Designing a minibinder against an Mth938-like protein

A phenylalanine set in a surface loop is the most distinctive residue of this site on an Mth938-like domain-containing protein from Betaproteobacteria. Nearby lie the edge of a strand, hydrophobic helix surfaces and several charged side chains. The binder is a helical protein of 81 residues. All structures and binding effects described here come from computer prediction, not from experiments.

Target sequence: MKLQPDKSNAPTINAYDRAWIEVNGVRHEQSLFVSSLPDVPPAAWATGHFEALSASDFSPWAQSGAELILFGSGHKLRFAKPQWLQDLITRGVGVETMDTAAACRTYNILASEGRKVVALLLIES

Starting design: HRHRERSDERVEELIELIRDALEILRRMPPGEAFFVARILGQAFMEEIEAGDFSDEDRERLIERLRELRAYRLAVFRQQKQ

Structure prediction before any mutation:
Amino acid sequence: MKLQPDKSNAPTINAYDRAWIEVNGVRHEQSLFVSSLPDVPPAAWATGHFEALSASDFSPWAQSGAELILFGSGHKLRFAKPQWLQDLITRGVGVETMDTAAACRTYNILASEGRKVVALLLIES
Amino acid sequence: HRHRERSDERVEELIELIRDALEILRRMPPGEAFFVARILGQAFMEEIEAGDFSDEDRERLIERLRELRAYRLAVFRQQKQ
Repeated sequence: MKLQPDKSNAPTINAYDRAWIEVNGVRHEQSLFVSSLPDVPPAAWATGHFEALSASDFSPWAQSGAELILFGSGHKLRFAKPQWLQDLITRGVGVETMDTAAACRTYNILASEGRKVVALLLIES
Repeated sequence: HRHRERSDERVEELIELIRDALEILRRMPPGEAFFVARILGQAFMEEIEAGDFSDEDRERLIERLRELRAYRLAVFRQQKQ
């Protein structure tokens, strides 16, 4: 599925599938984060499946300056566990859980509007 | 044969609580509403995951949570902060 380019300098998610996500023309086949924060380029995130996640996958974002974290839980909606989110909750950073496709679409919208958001995107094939 | 059980009463109770929360949030200033809605959304999500609900009832509850999420995102987008 292809998405419209936005107006900001933030990375844009151009297309996605169950096995990959394309960001600024680059295809990623492993779980990654995509961020509209300055000087935070897309990069590998997590080890690839939901059950392996832990607080250490989320806590780095608590002091990032993000206004909102979008957690793309893979091909189906699965809620992040509360113990994973403790540092984010303490810092008042919200987390919205959705499937990865929805997270890609929501990220593009919010980033195009100039919001500081980080999408944490599980790719599970 | 289906019986009325404690779980059925809990599902209806949660649906009503989510509806009440949305009504309260709509009456609040948007900044407060966004913050409170995040806390409530997390609490409801934890309750749904921990509860002993049928697949059908879980889906009903998740649909109500999607409404709460849509409200939070709408408020977040309007804050322009």

At the start, binder helix 2 meets the target's F79, P82 and G92, while helix 3 runs from the target's L77 and F79 past E96 to L110 and R115. Every change is made to the binder, and each round is compared with the current lead, initially the starting design.

Round 1. The changes are E to L at position 49, F to T at position 76 and K to Y at position 80. Binder E49 rests on target F79, and K80 grazes target R115. F76 lies among the target's E67, L68, L110, R115 and V117, with a backbone hydrogen bond to R115. The combination is expected to reduce affinity sharply. No reliable bound arrangement emerges; losing the large ring is a plausible cause, but the three changes cannot be separated.

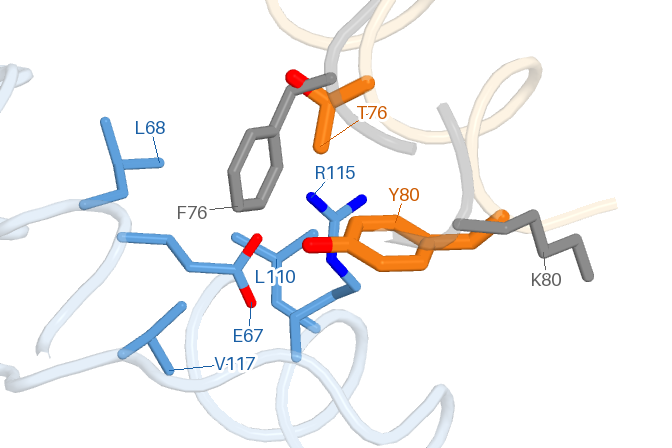
Positions 76 (F to T) and 80 (K to Y) are overlaid on the earlier pose near target E67, L68, L110 and R115, with old side chains gray, new ones orange and target residues blue. These views use one predicted model apiece and draw its polar contacts as dashes; the discussion ignores those that don't recur across predictions.

Round 2. Q becomes M at position 79, on helix 3, where the glutamine only brushes target R115. Expected affinity falls steeply. The model cannot place the variant with confidence, which so marginal a contact does not explain.

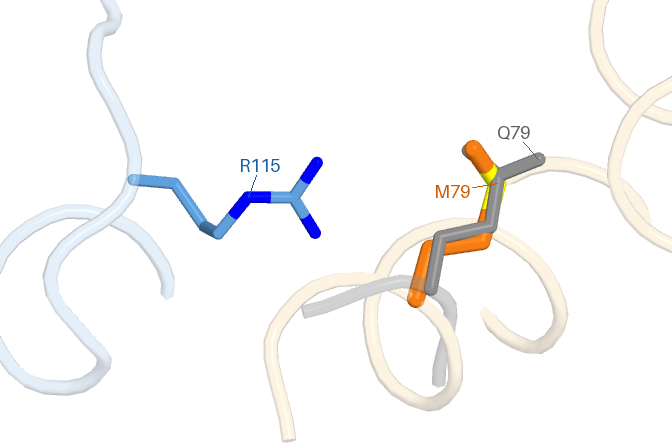
Q to M at position 79 is overlaid on the earlier pose beside target R115.

Round 3. The change is R to L at position 77. This arginine lies along target I109 and L110 and forms a salt bridge with E113. A large reduction in affinity is expected, and the binding mode becomes uncertain. Leucine could suit the hydrophobic neighbors, but it lacks the reach and charge to pair with E113, which may be the cost.

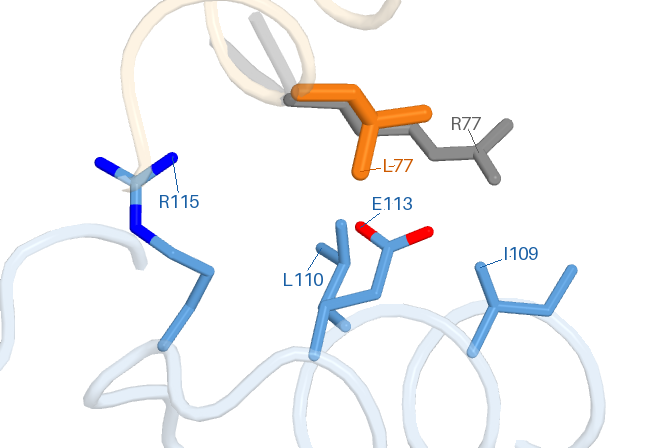
R to L at position 77 is overlaid on the earlier pose with target I109, L110 and E113.

Round 4. This round makes R to S at position 38, E to N at position 49 and F to K at position 76. R38 hydrogen-bonds to the backbone of target G92 and touches G94, E49 meets target F79, and F76 covers target L68 and L110. Together they are expected to reduce affinity greatly. With no dependable complex to inspect, a charge on that hydrophobic patch is only one suspect.

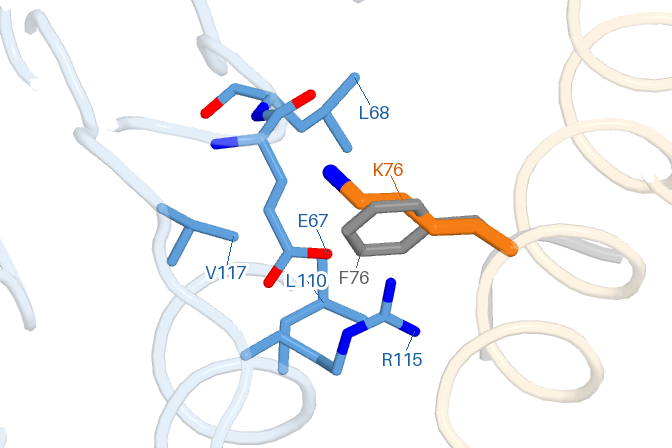
F to K at position 76 is overlaid on the earlier pose among target E67, L68, L110 and R115.

Round 5. I becomes V at position 62, and R becomes W at position 77. I62 leans on target L77 and F79, while R77 pairs with target E113. The pair is expected to reduce affinity by a wide margin, and no convincing docked structure results. Valine offers less hydrophobic surface and tryptophan cannot form the salt bridge, so either could be responsible.

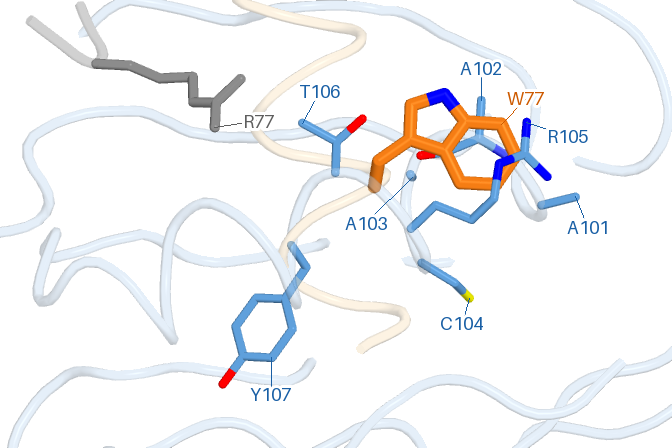
R to W at position 77 is overlaid on the earlier pose near the target stretch from A101 to Y107.

Round 6. Helix 2 receives R to E at position 38 and Q to Y at position 42. R38 bonds to the backbone of target G92, and Q42 has only glancing contact with target P82 and L85. These changes are expected to enhance affinity greatly, and the variant becomes the current lead. The binder shifts: E38 lies against target F79 and L85 and hydrogen-bonds to both the backbone and side chain of T97, while Y42 spreads over the target from F79 to P82. Binder F34 gains target L68 and G94, and F35 gains I89, as E46 and E49 lose their contacts and R69 its bond to T97. A polar anchor beside a broad ring probably seats the helix better, though neither change is tested alone.

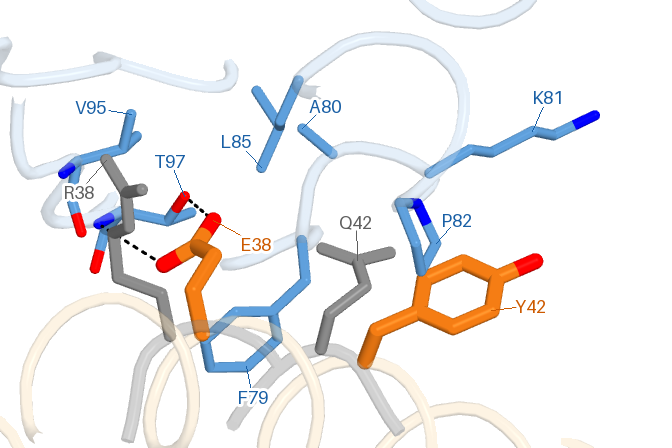
R to E at position 38 and Q to Y at position 42 appear with target F79, P82, L85 and T97, the earlier binder superimposed on the variant's pose.

Round 7. The change is A to D at position 70, a helix 3 residue with no persistent target contact. It is expected to enhance affinity and joins the current lead. The aspartate also stays off the target, but binder L65 now meets target F79, and the backbone of binder Q79 bonds to target R115. The effect is presumably indirect, and the contacts do not reveal its cause.

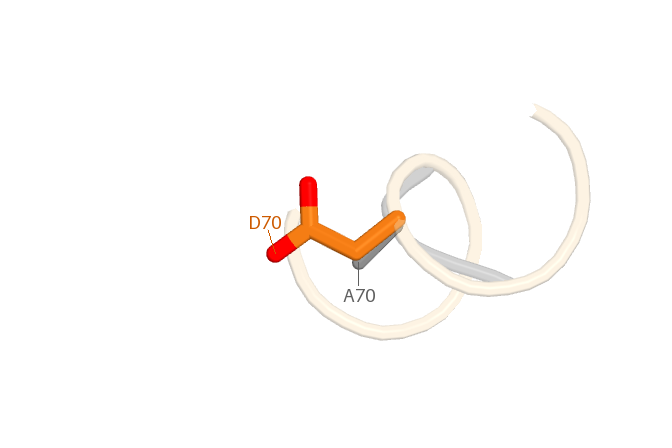
A to D at position 70 is shown, with no target residue near enough to draw.

Round 8. The changes are F to L at position 34, Y to N at position 42 and Q to W at position 81. F34 touches target L68, G94 and E96, and Y42 covers target F79, K81 and P82. Binder Q81 hydrogen-bonds to target E67 and touches R115. Affinity is expected to drop substantially. L34 loses its hold, N42 only skims the loop, W81 keeps just R115, and binder E38 leaves target F79 and L85. Shrinking both rings probably loosens helix 2, although the lost E67 bond may also matter.

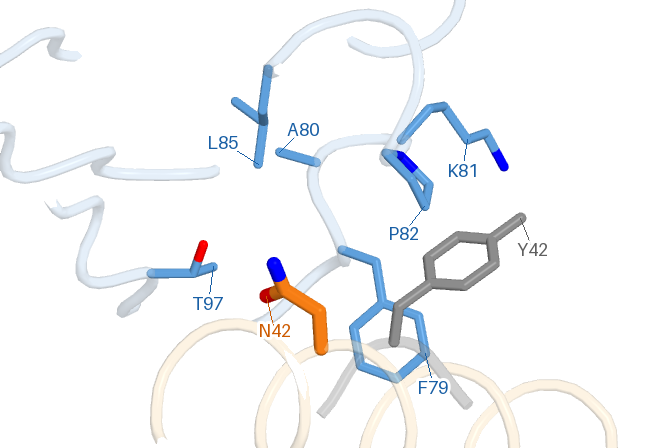
Y to N at position 42 is shown with target F79, A80, K81 and P82.

Round 9. R becomes F at position 69, and R becomes I at position 77. R69 lies against target E96 and M98, and R77 spans target I109, L110 and E113. The expected result is much lower affinity. F69 reaches target F79 and E96, but I77 has only faint contacts and no salt bridge. This fits a need for a long, positive side chain at 77, without clearing position 69 of blame.

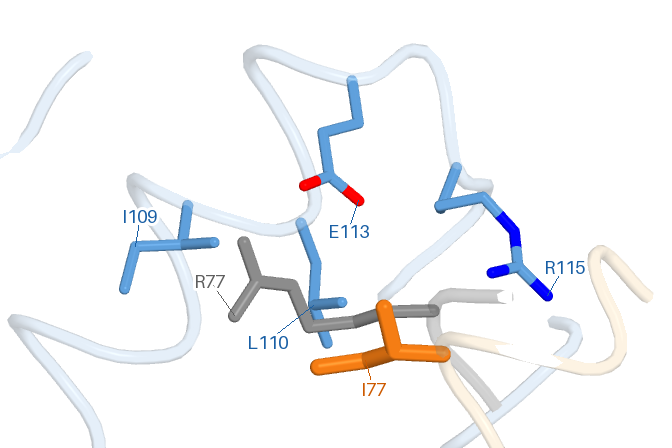
R to I at position 77 is shown with target I109, L110, E113 and R115.

Round 10. The only change is F to K at position 76, where the ring contacts target E67, L68, L110 and R115. It is expected to reduce affinity severely. Lysine bonds to the E67 backbone and still touches L68 and R115, but it gives up L110 and brings its positive charge close to R115. Lost hydrophobic contact and repulsion likely outweigh the new bond.

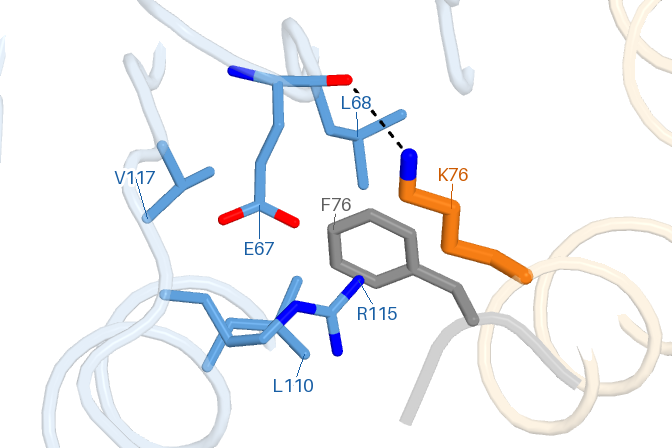
F to K at position 76 is shown with target E67, L68, L110 and R115.

Round 11. Helix 2 takes G to L at position 31, F to Q at position 34 and F to Y at position 35. G31 makes no lasting contact, F34 touches target L68, G94 and E96, and F35 lies over target L88, I89 and G92 to G94. The set is expected to enhance affinity, and all three enter the current lead. L31 reaches target G92, Q34 hydrogen-bonds to the backbone of V95, and Y35 bonds to the backbones of L88 and V93 while still covering I89. Satisfying exposed backbone groups plausibly helps, though the credit cannot be divided. Round 7's added contacts disappear.

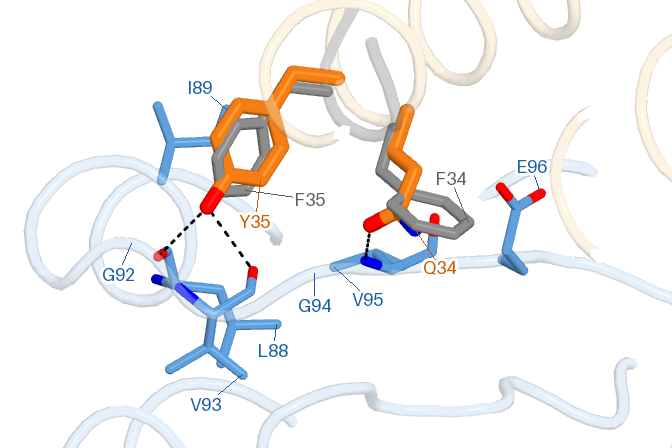
F to Q at position 34 and F to Y at position 35 are shown with target L88, I89, G92, V93 and V95.

Round 12. The changes are R to Q at position 69, F to I at position 76 and K to E at position 80. R69 touches target M98, F76 occupies its patch at target L68 and L110, and K80 rests against target R115. A major loss of affinity is expected. Q69 bonds to the target's T97 backbone, but E80 makes no regular contact. I76 touches target L68 and E96 and, like binder R77, loses L110. A branched side chain may cover this patch poorly, though it is not isolated here.

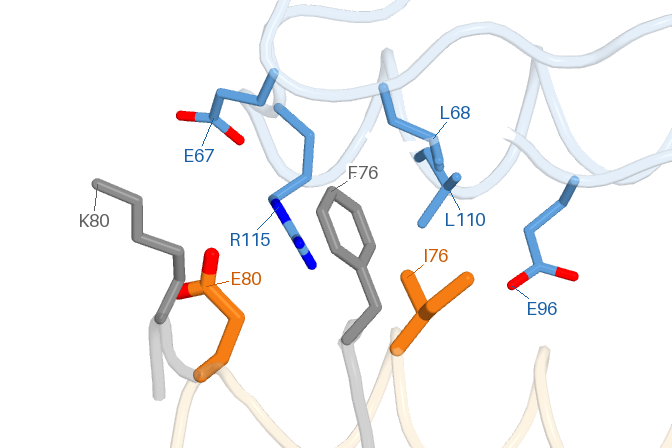
F to I at position 76 and K to E at position 80 are shown with target L68, E96, L110 and R115.

Round 13. F becomes L at position 76, replacing the ring that spans target E67, L68, L110 and R115. This is expected to reduce affinity. Leucine keeps L110, R115 and the backbone bond but no longer reaches E67 or L68. Hydrophobic character alone seems insufficient without the ring's breadth.

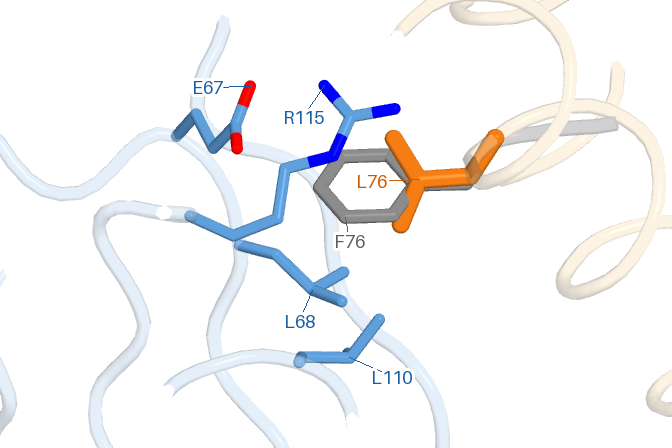
F to L at position 76 is shown with target E67, L68, L110 and R115.

Round 14. F to L at position 76 is combined with Q to M at position 79. The phenylalanine covers target L68 and L110, and the glutamine just grazes target R115. Here the expected reduction in affinity is large. L76 retains only its backbone bond to R115, and M79 remains peripheral. Comparison with round 13 suggests that methionine adds a penalty, as in round 2, though its own contacts do not show why.

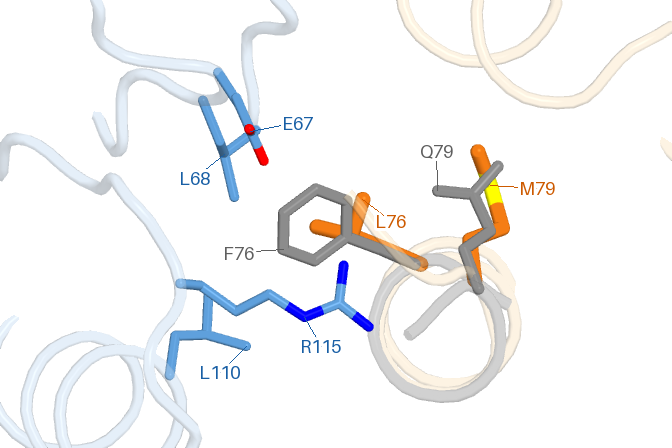
F to L at position 76 and Q to M at position 79 are shown with target E67, L68, L110 and R115.

Round 15. The change is K to P at position 80, near the end of helix 3, where lysine touches target R115. Expected affinity is essentially unchanged, so the current lead stands. Proline loses that contact, while binder Q81 picks up R115 and bonds to the target's E113 backbone. Its neighbor may compensate, and proline probably disrupts little this near the chain's end.

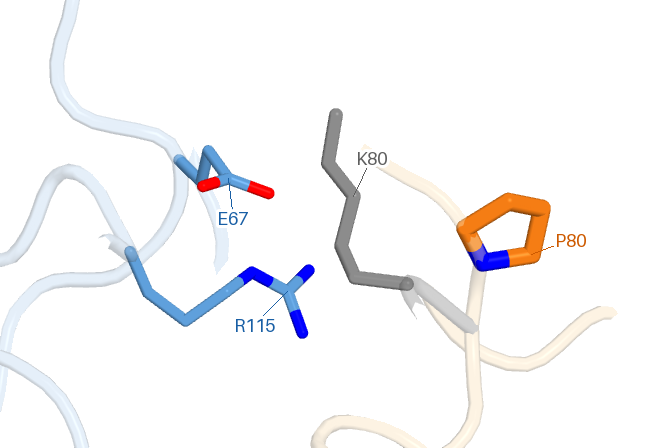
K to P at position 80 is shown with target E67 and R115.

Round 16. F becomes Y at position 76, and R becomes M at position 77. F76 sits against target E67, L68, L110 and R115, while R77 touches target L110 and pairs with E113. The two are expected to reduce affinity considerably. Y76 keeps L68 and L110 and hydrogen-bonds to E67; M77 touches I109 but cannot make the salt bridge. That loss is a likely cause, although the tyrosine may contribute.

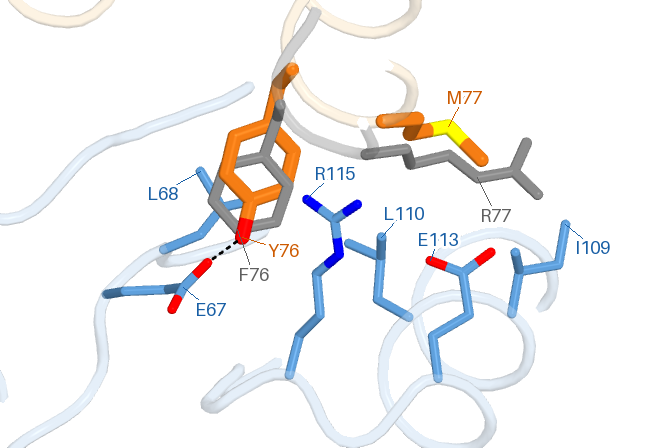
F to Y at position 76 and R to M at position 77 are shown with target E67, L68, I109, L110 and E113.

Round 17. The changes are E to A at position 9 and E to Q at position 38. E9, on helix 1, has no regular target contact. E38 touches target F79, L85 and V95 and bonds to T97, close to the like-charged E96. Affinity is expected to stay about level, and neither change is kept. A9 remains off the target, while Q38 keeps the bond to the T97 side chain and bonds to the V95 backbone. Hydrogen bonding may matter more here than charge.

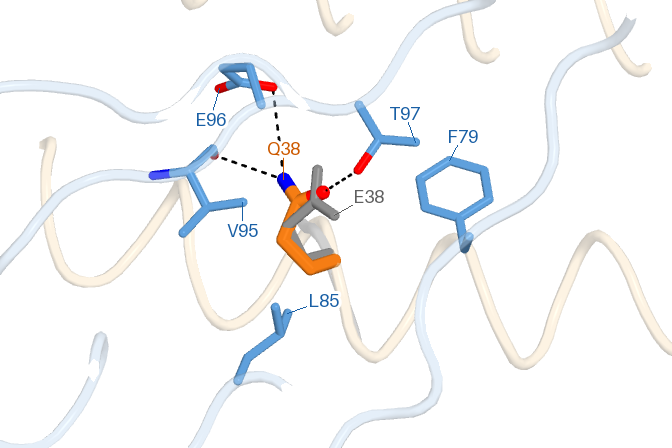
E to Q at position 38 is shown with target F79, L85, V95, E96 and T97.

The best design is the lead from round 11, carrying L31, Q34, Y35, E38, Y42 and D70. Its interface is modelled with confidence, and its expected affinity is far above that of the start.

Final design: HRHRERSDERVEELIELIRDALEILRRMPPLEAQYVAEILGYAFMEEIEAGDFSDEDRERLIERLRELRDYRLAVFRQQKQ

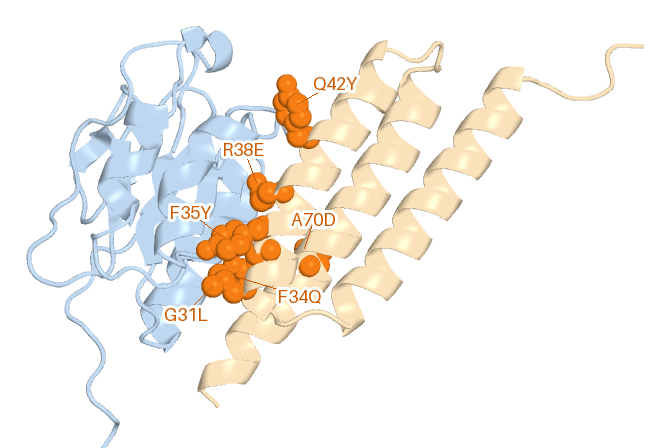
The final complex shows the target in pale blue and the binder in pale orange, with side chains that differ from the start as orange spheres.

Against this target, the predictions favor a helix 2 that combines rings with hydrogen bonds: tyrosine at 42 over the target's F79 to P82, glutamate or glutamine at 38 beside T97, and, as a group, L31, Q34 and Y35 along the target's L88 to V95. On helix 3 they favor phenylalanine at 76 across target L68 and L110, and arginine at 77 paired with target E113. Binder R72 forms another salt bridge, with target E96, but is never varied. Aspartate at 70 appears to help indirectly, and position 80 tolerates proline. The predictions argue against smaller or positively charged residues at 76, hydrophobic replacements at 77 and methionine at 79.